# Designing a minibinder against a GNAT superfamily N-acetyltransferase from Aeromonadaceae

Target sequence, possibly one domain of the full protein: MRLTVHHSHDVLPLWQDSLGKLLAAHQLTIDAAHALGDWHLATFNDRVVGLAISEGDNLRYFAVRDLTRRRGIGRYLLADTLRWLIAQGQQQITMDLGNVDAQELAGLQAFLRQAGFYAEGNQWKLGL

Starting binder, 70 residues: QEEEEDEELAEEIEEFIRIKRRIFRRFLREKYPGLSEEEIERIVEEISNDNLMIAFFMNPDLRAFAEAVL

Modelled complex:
């Protein structure tokens, strides 16, 4: 079984436990996540390992499970999500970090900077 | 029990990365025959997991090589 990114709100029953663990670790409910936008769900062997949520040109949410950190899962999820956004016609993507918990902020900033995002005020931007 | 499932998943991901790194080593050996084994091992050990995964994402030759080897 492989690492796969699904661009869909459809959640298979097998994914519900691991999705729940991801969302709970980041204090997000399924309903709130659905309301944020389009889902880009990473699974490994039928377990959710990461989630990105976009709306238009905005990346509103990005998280991977702790057990997958430093394994390249986040970078893969970001790359696949950006490819999807390019296919949808986006020419830029932005991410607002104003609501990110302080304890996670530095790590997310470092990740985005390594991925080529640059900061402009409260937004981080990447040309596609 | 959930801790055991998470430990299994983490171990599966570790094995997946080890397999990808092994395939990358073989790819370098075949694609770049001028590299010594020491140079190949240095490249394989120094590439980050992020860059390794992006290499498989971006490089269709590497993906095709991986399919042929597995």
């Amino acid at each position: 079984m492989r690492l796969t990114v699904h661009h869909s709100h459809d959640v298979l029953p097998l994914w519900q436990d691991s999705l729940g663990k991801l969302l709970a670790a980041h204090q997000l409910t399924i309903d709130a996540a659905h309301a944020l936008g389009d889902w880009h769900l990473a699974t490994f062997n039928d377990r959710v390992v990461g989630l990105a949520i976009s709306e238009g040109d905005n990346l509103r949410y990005f998280a991977v499970r702790d057990l997958t950190r430093r394994r390249g899962i986040g970078r893969y999820l970001l790359a696949d999500t950006l490819r999807w956004l390019i296919a949808q016609g986006q020419q830029q993507i932005t991410m607002d970090l104003g609501n990110v918990d302080a304890q996670e902020l530095a790590g997310l900033q470092a990740f985005l900077r390594q991925a080529g995002f640059y900061a402009e005020g409260n937004q981080w931007k990447l040309g596609l | 029990q959930e801790e055991e499932e998470d430990e299994e998943l983490a171990e599966e991901i570790e094995e997946f990365i080890r397999i990808k790194r092994r395939i990358f080593r073989r790819f370098l050996r075949e694609k770049y025959p001028g590299l010594s084994e020491e140079e190949i091992e240095r490249i394989v050990e120094e590439i980050s997991n992020d860059n390794l995964m992006i290499a498989f994402f971006m490089n269709p030759d590497l993906r095709a090589f991986a399919e042929a080897v597995l």

Every structure and every binding outcome below is computed, not measured.

## 1. Serine at 9, glutamine at 13

This mutant puts serine in place of Leu9 and glutamine in place of Ile13, both on the binder's first helix. Leu9 packs against the target's Phe44, Arg47 and Leu67; Ile13 rests on the target's Phe44 and Arg71.

LOG variant=serine for Leu9 plus glutamine for Ile13, predicted outcome: binder likely far looser than the best design so far, which stays the starting design.

Neither new side chain can be placed with confidence. Small or polar groups probably make poor partners for greasy target residues such as Phe44 and Leu67. The two mutations are not separated here.

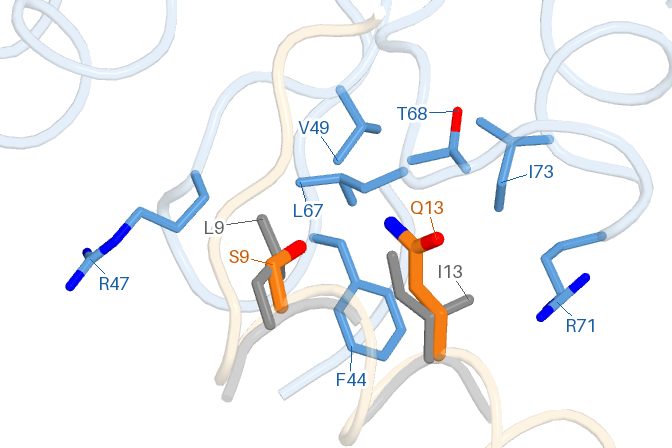
Serine in place of Leu9 and glutamine in place of Ile13, laid onto the earlier design's pose, with the old side chains gray, the new ones orange and target residues, including Phe44, Leu67 and Arg71, blue. Throughout, dashed lines are the polar contacts of just the one model drawn; the text counts only contacts that most of the models share.

## 2. Aspartate at 2, asparagine at 6

Aspartate goes in place of Glu2, in the loop before the first helix, and asparagine in place of Asp6, near that helix's start. Glu2 lies against the target's Lys21. Asp6 forms salt bridges with the target's Lys21 and Arg65 and also packs on its Leu67.

Swap in both mutations and the design ends up a weaker binder, by prediction. The starting design is kept.

Asp2 now pairs with the target's Lys21, as does the binder's Glu5. Asn6 keeps a hydrogen bond to the target's Arg65 and its packing on Leu67. The likely cost is charge: asparagine is neutral and cannot form the salt bridges that Asp6 made.

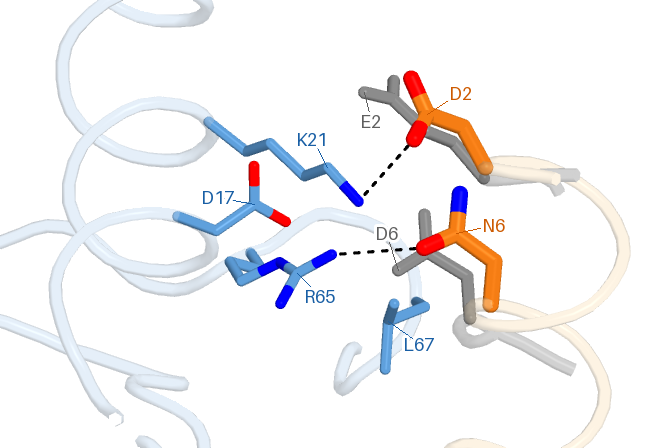
Aspartate in place of Glu2 and asparagine in place of Asp6, with the target's Asp17, Lys21, Arg65 and Leu67.

## 3. Isoleucine at 6

A single mutation: isoleucine in place of Asp6, the residue that bridges to the target's Lys21 and Arg65 while packing on its Leu67.

Looked at isoleucine for Asp6 today. Predicted call: reduces binding. The starting design remains the one to build on.

Ile6 still packs on the target's Leu67, but both salt bridges are gone. The binder's Glu5 picks up one with Lys21, while the binder's Arg63 now sits near the target's Arg83, positive beside positive. Greasy contact alone probably does not repay the lost charge pairing at position 6.

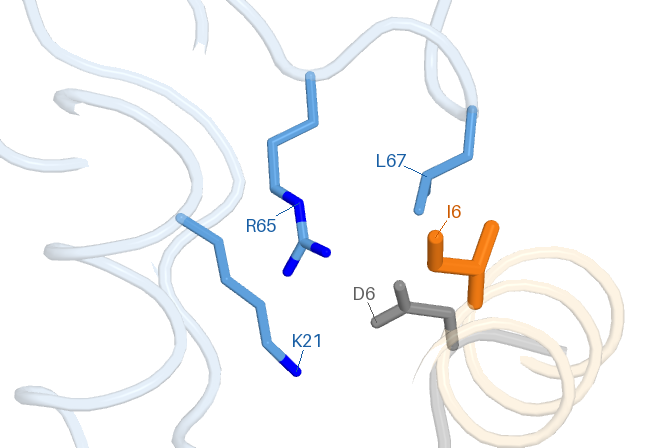
Isoleucine in place of Asp6, with the target's Lys21, Arg65 and Leu67.

## 4. Histidine at 9, glutamine at 57

Histidine replaces Leu9, which covers the target's Phe44, Arg47 and Leu67. Glutamine replaces Phe57, on the binder's third helix, which packs on the target's Tyr76, Ala79, Asp80 and Arg83.

This pair of mutations probably impairs binding badly, according to the model. The starting design is carried on.

The model settles on no reliable position for His9 or Gln57. Both replacements are more polar than the residues they displace, which likely weakens the greasy contacts, though the damage cannot be divided between them.

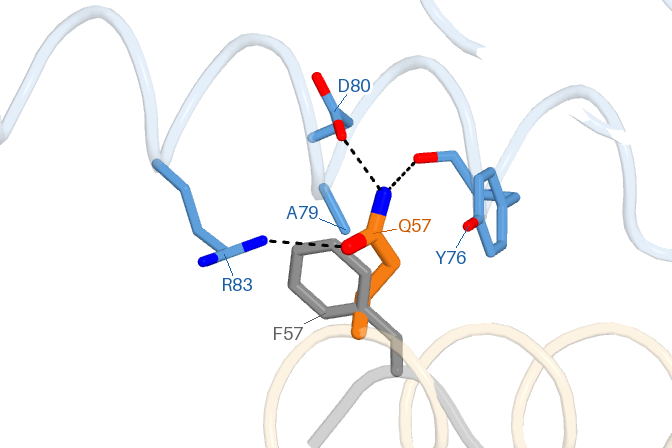
Glutamine in place of Phe57, with the target's Tyr76, Ala79, Asp80 and Arg83.

## 5. Methionine at 2, valine at 23

Methionine goes in place of Glu2, which lies against the target's Lys21. Valine goes in place of Ile23, a first-helix residue with no lasting contact to the target.

Against the best design so far, this mutant wins on predicted affinity. It becomes the new best, so Met2 and Val23 are carried forward.

Neither new residue holds a steady contact with the target in this model. The contacts therefore do not explain the gain, and nothing shows which mutation brings it.

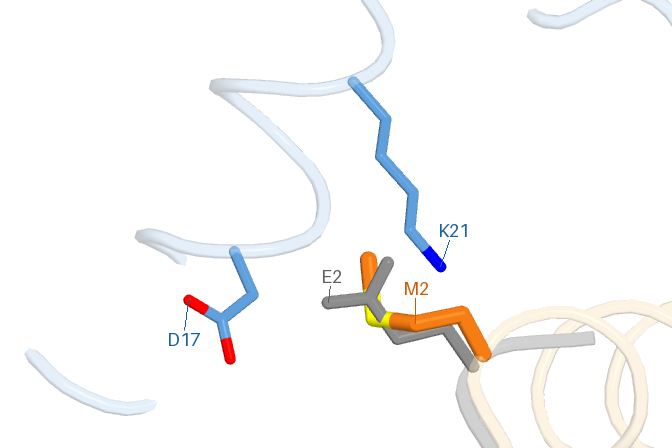
Methionine in place of Glu2, with the target's Asp17 and Lys21.

## 6. Glutamine at 5

Glutamine goes in place of Glu5, on the first helix. In the best design so far, Glu5 makes only slight contact with the target's Lys21 and Arg47.

Should glutamine at 5 be adopted, the target is expected to be held more weakly. The mutation is not kept.

Gln5 touches the target's Asp17, Lys21 and Arg47 just as lightly. Elsewhere, the binder's Phe16 packs on the target's Leu3 and its Asp50 forms a salt bridge with Arg75, while its Arg63 again comes near the target's Arg83. A plausible reason for the loss is that a neutral side chain gives up attraction to the positive Lys21 and Arg47.

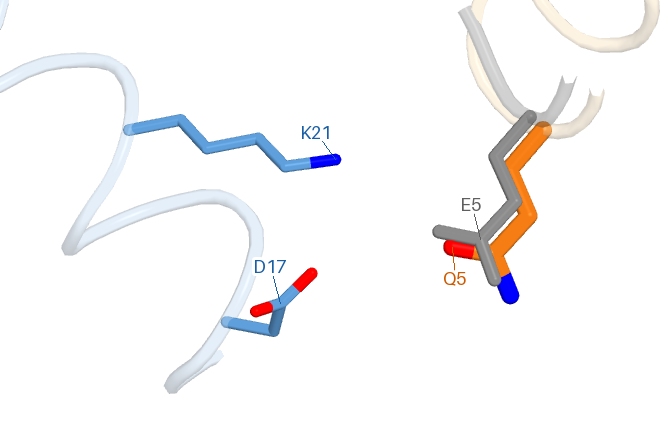
Glutamine in place of Glu5, with the target's Asp17 and Lys21.

## 7. Phenylalanine at 9, leucine at 14

Phenylalanine goes in place of Leu9, which packs on the target's Phe44, Arg47 and Leu67. Leucine goes in place of Glu14, which both packs on the target's Arg71 and forms a salt bridge with it.

LOG variant=phenylalanine for Leu9 plus leucine for Glu14, predicted outcome: binder likely far looser than the best design so far. The design with Met2 and Val23 stands.

Phe9 keeps all of Leu9's contacts and adds the target's Val49, and the binder's Phe16 reaches Leu3. Leu14 still packs on Arg71 but cannot pair with its charge, which may be part of the cost. The share due to Phe9 is unknown.

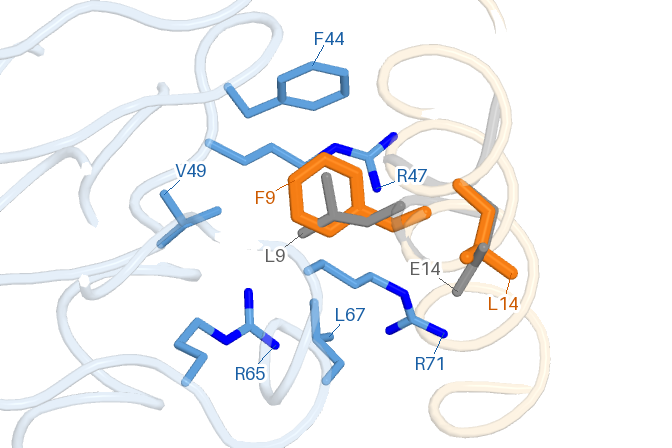
Phenylalanine in place of Leu9 and leucine in place of Glu14, with target residues including Phe44, Val49, Leu67 and Arg71.

## 8. Glutamine at 63

Glutamine goes in place of Arg63, on the binder's fourth helix. Arg63 has no steady contact with the target in the best design so far.

Swap in glutamine at 63 and the design ends up a stronger binder, by prediction. Gln63 is carried forward along with Met2 and Val23.

Gln63 makes no steady contact either, and the binder's Asp50 loses a hydrogen bond to the backbone of the target's Gly72. One possible reason for the gain is the removal of a positive charge that, in some earlier models, sits near the target's Arg83.

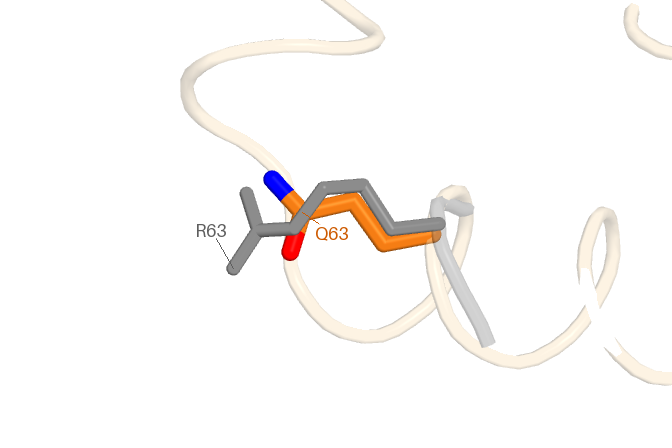
Glutamine in place of Arg63, with no target residue close enough to be drawn.

## 9. Glycine at 57

Glycine goes in place of Phe57, whose ring packs on the target's Tyr76, Ala79, Asp80 and Arg83.

Looked at glycine for Phe57 today. Predicted call: strongly reduces binding. Phe57 stays.

Gly57 offers only a hydrogen bond from its backbone to the target's Arg83. New contacts appear elsewhere: the binder's Ile13 packs on the target's Ile73, Met58 on Ala79, and Asp50 forms a salt bridge with Arg75. They do not appear to make up for the missing large, greasy side chain.

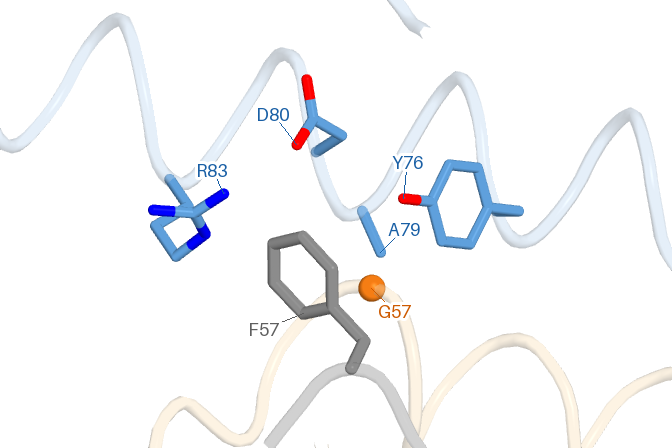
Glycine in place of Phe57, with the target's Tyr76, Ala79, Asp80 and Arg83.

## 10. Glutamate at 50, glycine at 57

Glutamate goes in place of Asp50, which packs on the target's Arg75 from the third helix. Glycine again replaces Phe57 and its packing on Tyr76, Ala79, Asp80 and Arg83.

This double mutant probably impairs binding by a wide margin, on the computed ranking. It is set aside.

Glu50 packs on the target's Arg75 as Asp50 does. Gly57 only grazes Tyr76 and Arg83, while the binder's Ile13 gains packing on Ile73. The loss matches that of glycine alone, so the missing aromatic ring is the likely main cause; the effect of Glu50 stays unclear.

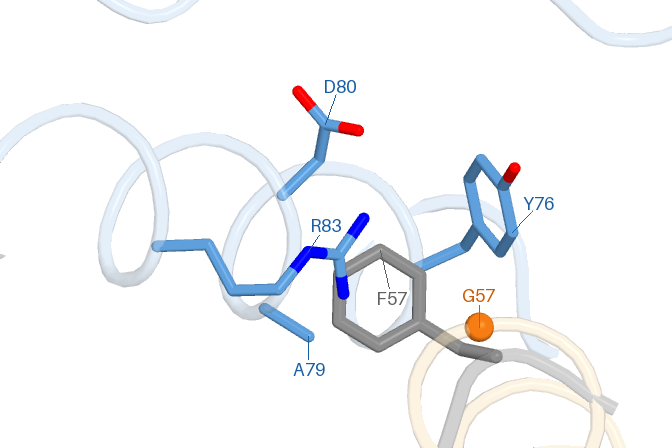
Glycine in place of Phe57, from the mutant that also carries glutamate in place of Asp50, with the target's Tyr76, Ala79, Asp80 and Arg83.

## 11. Methionine at 57

Methionine goes in place of Phe57, giving up the aromatic ring but keeping a long, greasy side chain over the target's Tyr76, Ala79, Asp80 and Arg83.

Against the best design so far, the methionine mutant loses on predicted affinity, though not by the wide margin seen with glycine. Phe57 is kept.

Met57 packs on the same four target residues, so the list of contacts does not account for the loss. The absence of an aromatic ring is a reasonable guess.

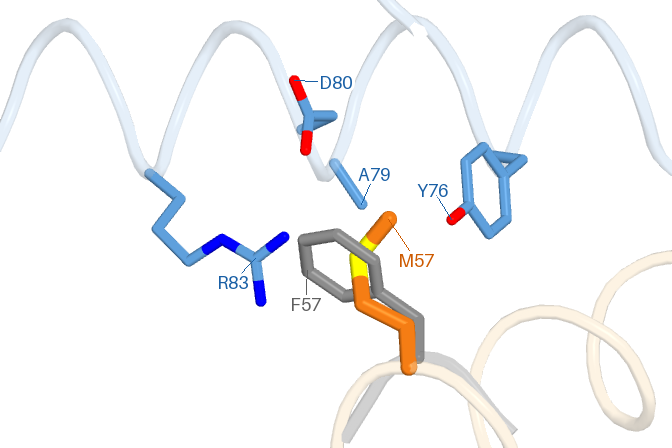
Methionine in place of Phe57, with the target's Tyr76, Ala79, Asp80 and Arg83.

## 12. Glutamate at 26, alanine at 54

Glutamate goes in place of Arg26, a first-helix residue without steady target contact. Alanine goes in place of Ile54, which packs on the target's Arg75 from the third helix.

Should these two mutations be adopted, the target is expected to be held far more weakly. Neither is kept.

Glu26 finds no steady partner on the target, and Ala54 still packs on Arg75. The contacts do not explain so large a drop, and the two mutations cannot be told apart.

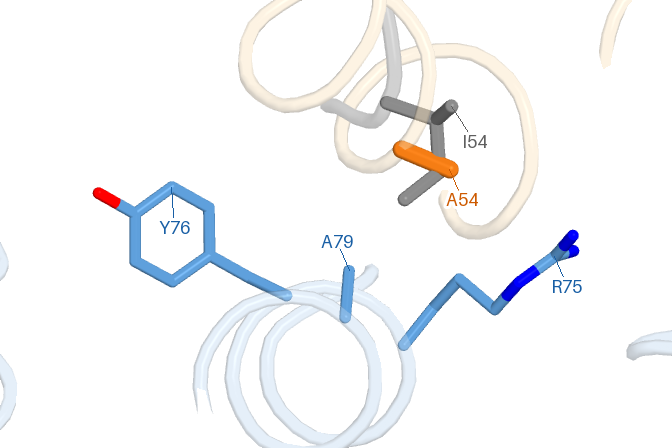
Alanine in place of Ile54, with the target's Arg75, Tyr76 and Ala79.

## 13. Valine at 20, leucine at 54

Valine goes in place of Lys20, on the first helix and without steady target contact. Leucine goes in place of Ile54, which packs on the target's Arg75.

LOG variant=valine for Lys20 plus leucine for Ile54, predicted outcome: binder likely far looser than the best design so far, which is unchanged.

Leu54 keeps the packing on Arg75, and Val20 gains nothing steady. Leucine is as greasy as isoleucine and close to it in size, so the contacts again leave the loss unexplained.

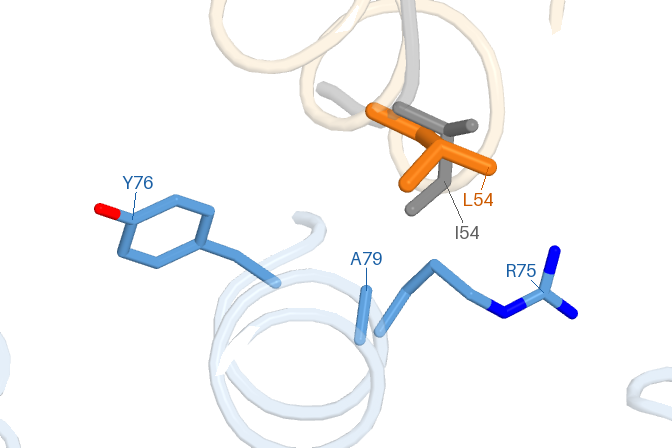
Leucine in place of Ile54, with the target's Arg75, Tyr76 and Ala79.

## 14. Aspartate at 14, leucine at 17

Aspartate goes in place of Glu14, which packs on the target's Arg71 and forms a salt bridge with it. Leucine goes in place of Ile17, a neighbor on the same helix that also packs on Arg71.

Swap in this pair and the design ends up a stronger binder, by prediction. Asp14 and Leu17 join Met2, Val23 and Gln63 in the new best design.

Asp14 keeps both the packing and the salt bridge, and Leu17 keeps its packing. Each mutation preserves the character of the old residue, which fits binding being retained, but the contacts do not show where the gain comes from.

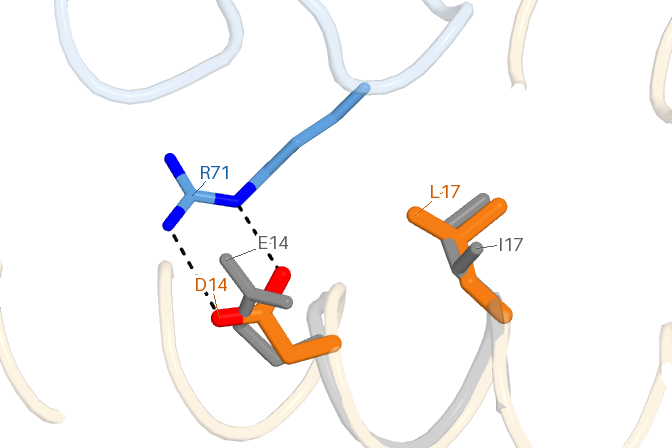
Aspartate in place of Glu14 and leucine in place of Ile17, with the target's Arg71.

## 15. Glutamate at 19, leucine at 56

Glutamate goes in place of Ile19, on the first helix, and leucine in place of Phe56, on the third. Neither old residue has a steady contact with the target.

Looked at glutamate for Ile19 with leucine for Phe56 today. Predicted call: reduces binding. The best design so far keeps Ile19 and Phe56.

Glu19 forms a salt bridge with the target's Arg2, yet the mutant still falls behind. Leu56 makes no steady contact. The contacts do not explain the loss.

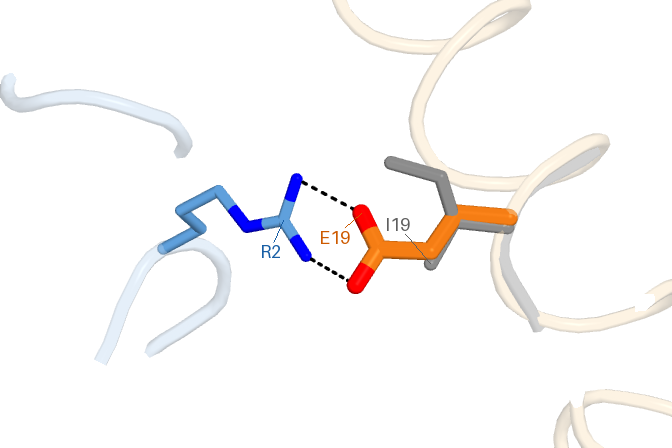
Glutamate in place of Ile19, with the target's Arg2.

## 16. Glutamate at 19, glycine at 57

Glutamate again replaces Ile19, which has no steady target contact, now together with glycine in place of Phe57, which packs on Tyr76, Ala79, Asp80 and Arg83 of the target.

This combination probably impairs binding, according to the model. It is not carried forward.

Glu19 has no steady contact this time. The backbone of Gly57 makes a hydrogen bond to the target's Tyr76, the binder's Met53 packs on Leu3, and its Met58 packs on Tyr76 and Ala79. Losing the bulk of Phe57 is the likelier cause, since these contacts do not restore the ranking.

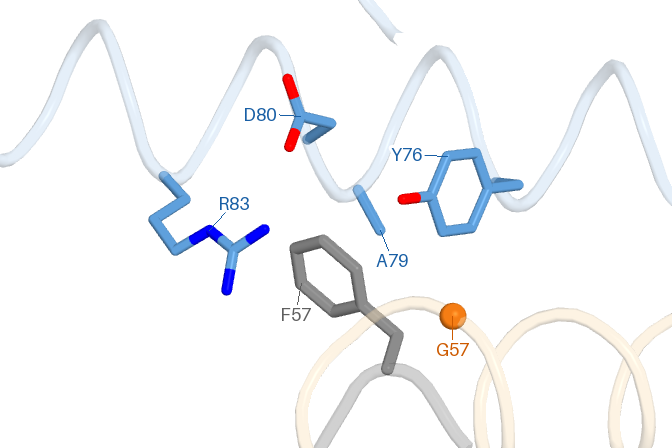
Glycine in place of Phe57, from the mutant that also carries glutamate in place of Ile19, with the target's Tyr76, Ala79, Asp80 and Arg83.

## 17. Glycine at 57, alone

Glycine goes in place of Phe57 by itself, in the design that now has Asp14 and Leu17. Phe57 still covers the target's Tyr76, Ala79, Asp80 and Arg83.

Against the best design so far, the glycine mutant loses heavily on predicted affinity. Phe57 stays.

Gly57 has only slight contact with Tyr76 and Arg83. With no other mutation present, the loss belongs to this position, and the missing side chain is the likely reason.

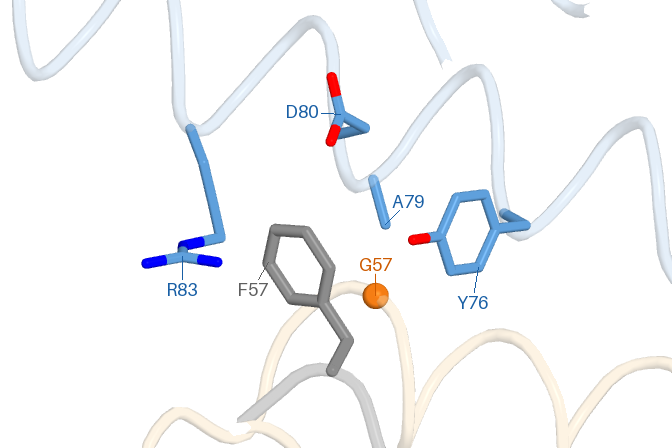
Glycine in place of Phe57, with the target's Tyr76, Ala79, Asp80 and Arg83.

## The best design overall

The best design is mutant 14, carrying Met2, Asp14, Leu17, Val23 and Gln63. It is predicted to bind far better than the starting design, and its interface is modelled with confidence.

Final binder: QMEEEDEELAEEIDEFLRIKRRVFRRFLREKYPGLSEEEIERIVEEISNDNLMIAFFMNPDLQAFAEAVL

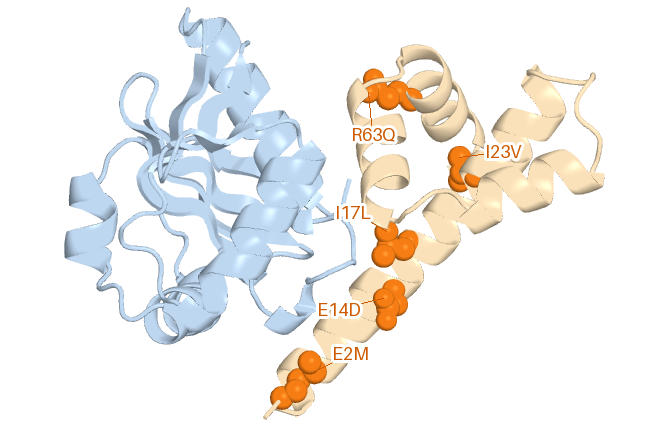
The whole final complex, with the target pale blue, the binder pale orange and the side chains that differ from the start as orange spheres.

## What this target wants from a binder

The predictions favor a large aromatic side chain at binder position 57, against the target's Tyr76, Ala79, Asp80 and Arg83. This is the best-supported lesson: glycine alone costs heavily in two backgrounds, and methionine alone costs less but still loses.

They also favor negative charge at the start of the first helix, facing the target's Lys21 and Arg65. Isoleucine at 6 and glutamine at 5 each lose alone, so aspartate at 6 and glutamate at 5 are worth keeping. At 14, an acid that pairs with Arg71 is favored; leucine there does badly, but only alongside a change at 9.

Greasy residues at 9 and 13 suit Phe44 and its surroundings. Leucine at 9 is the safest choice, although each of its replacements is tried with another mutation. Isoleucine at 54 also looks worth keeping, with the same doubt and no clear reason.

Away from steady contacts, glutamine at 63 helps by itself, so extra positive charge near Arg83 is best avoided. Glutamate at 19 appears only in losing pairs, and its salt bridge in one of them does not rescue the design. A new contact is not, by itself, a sign of better predicted binding.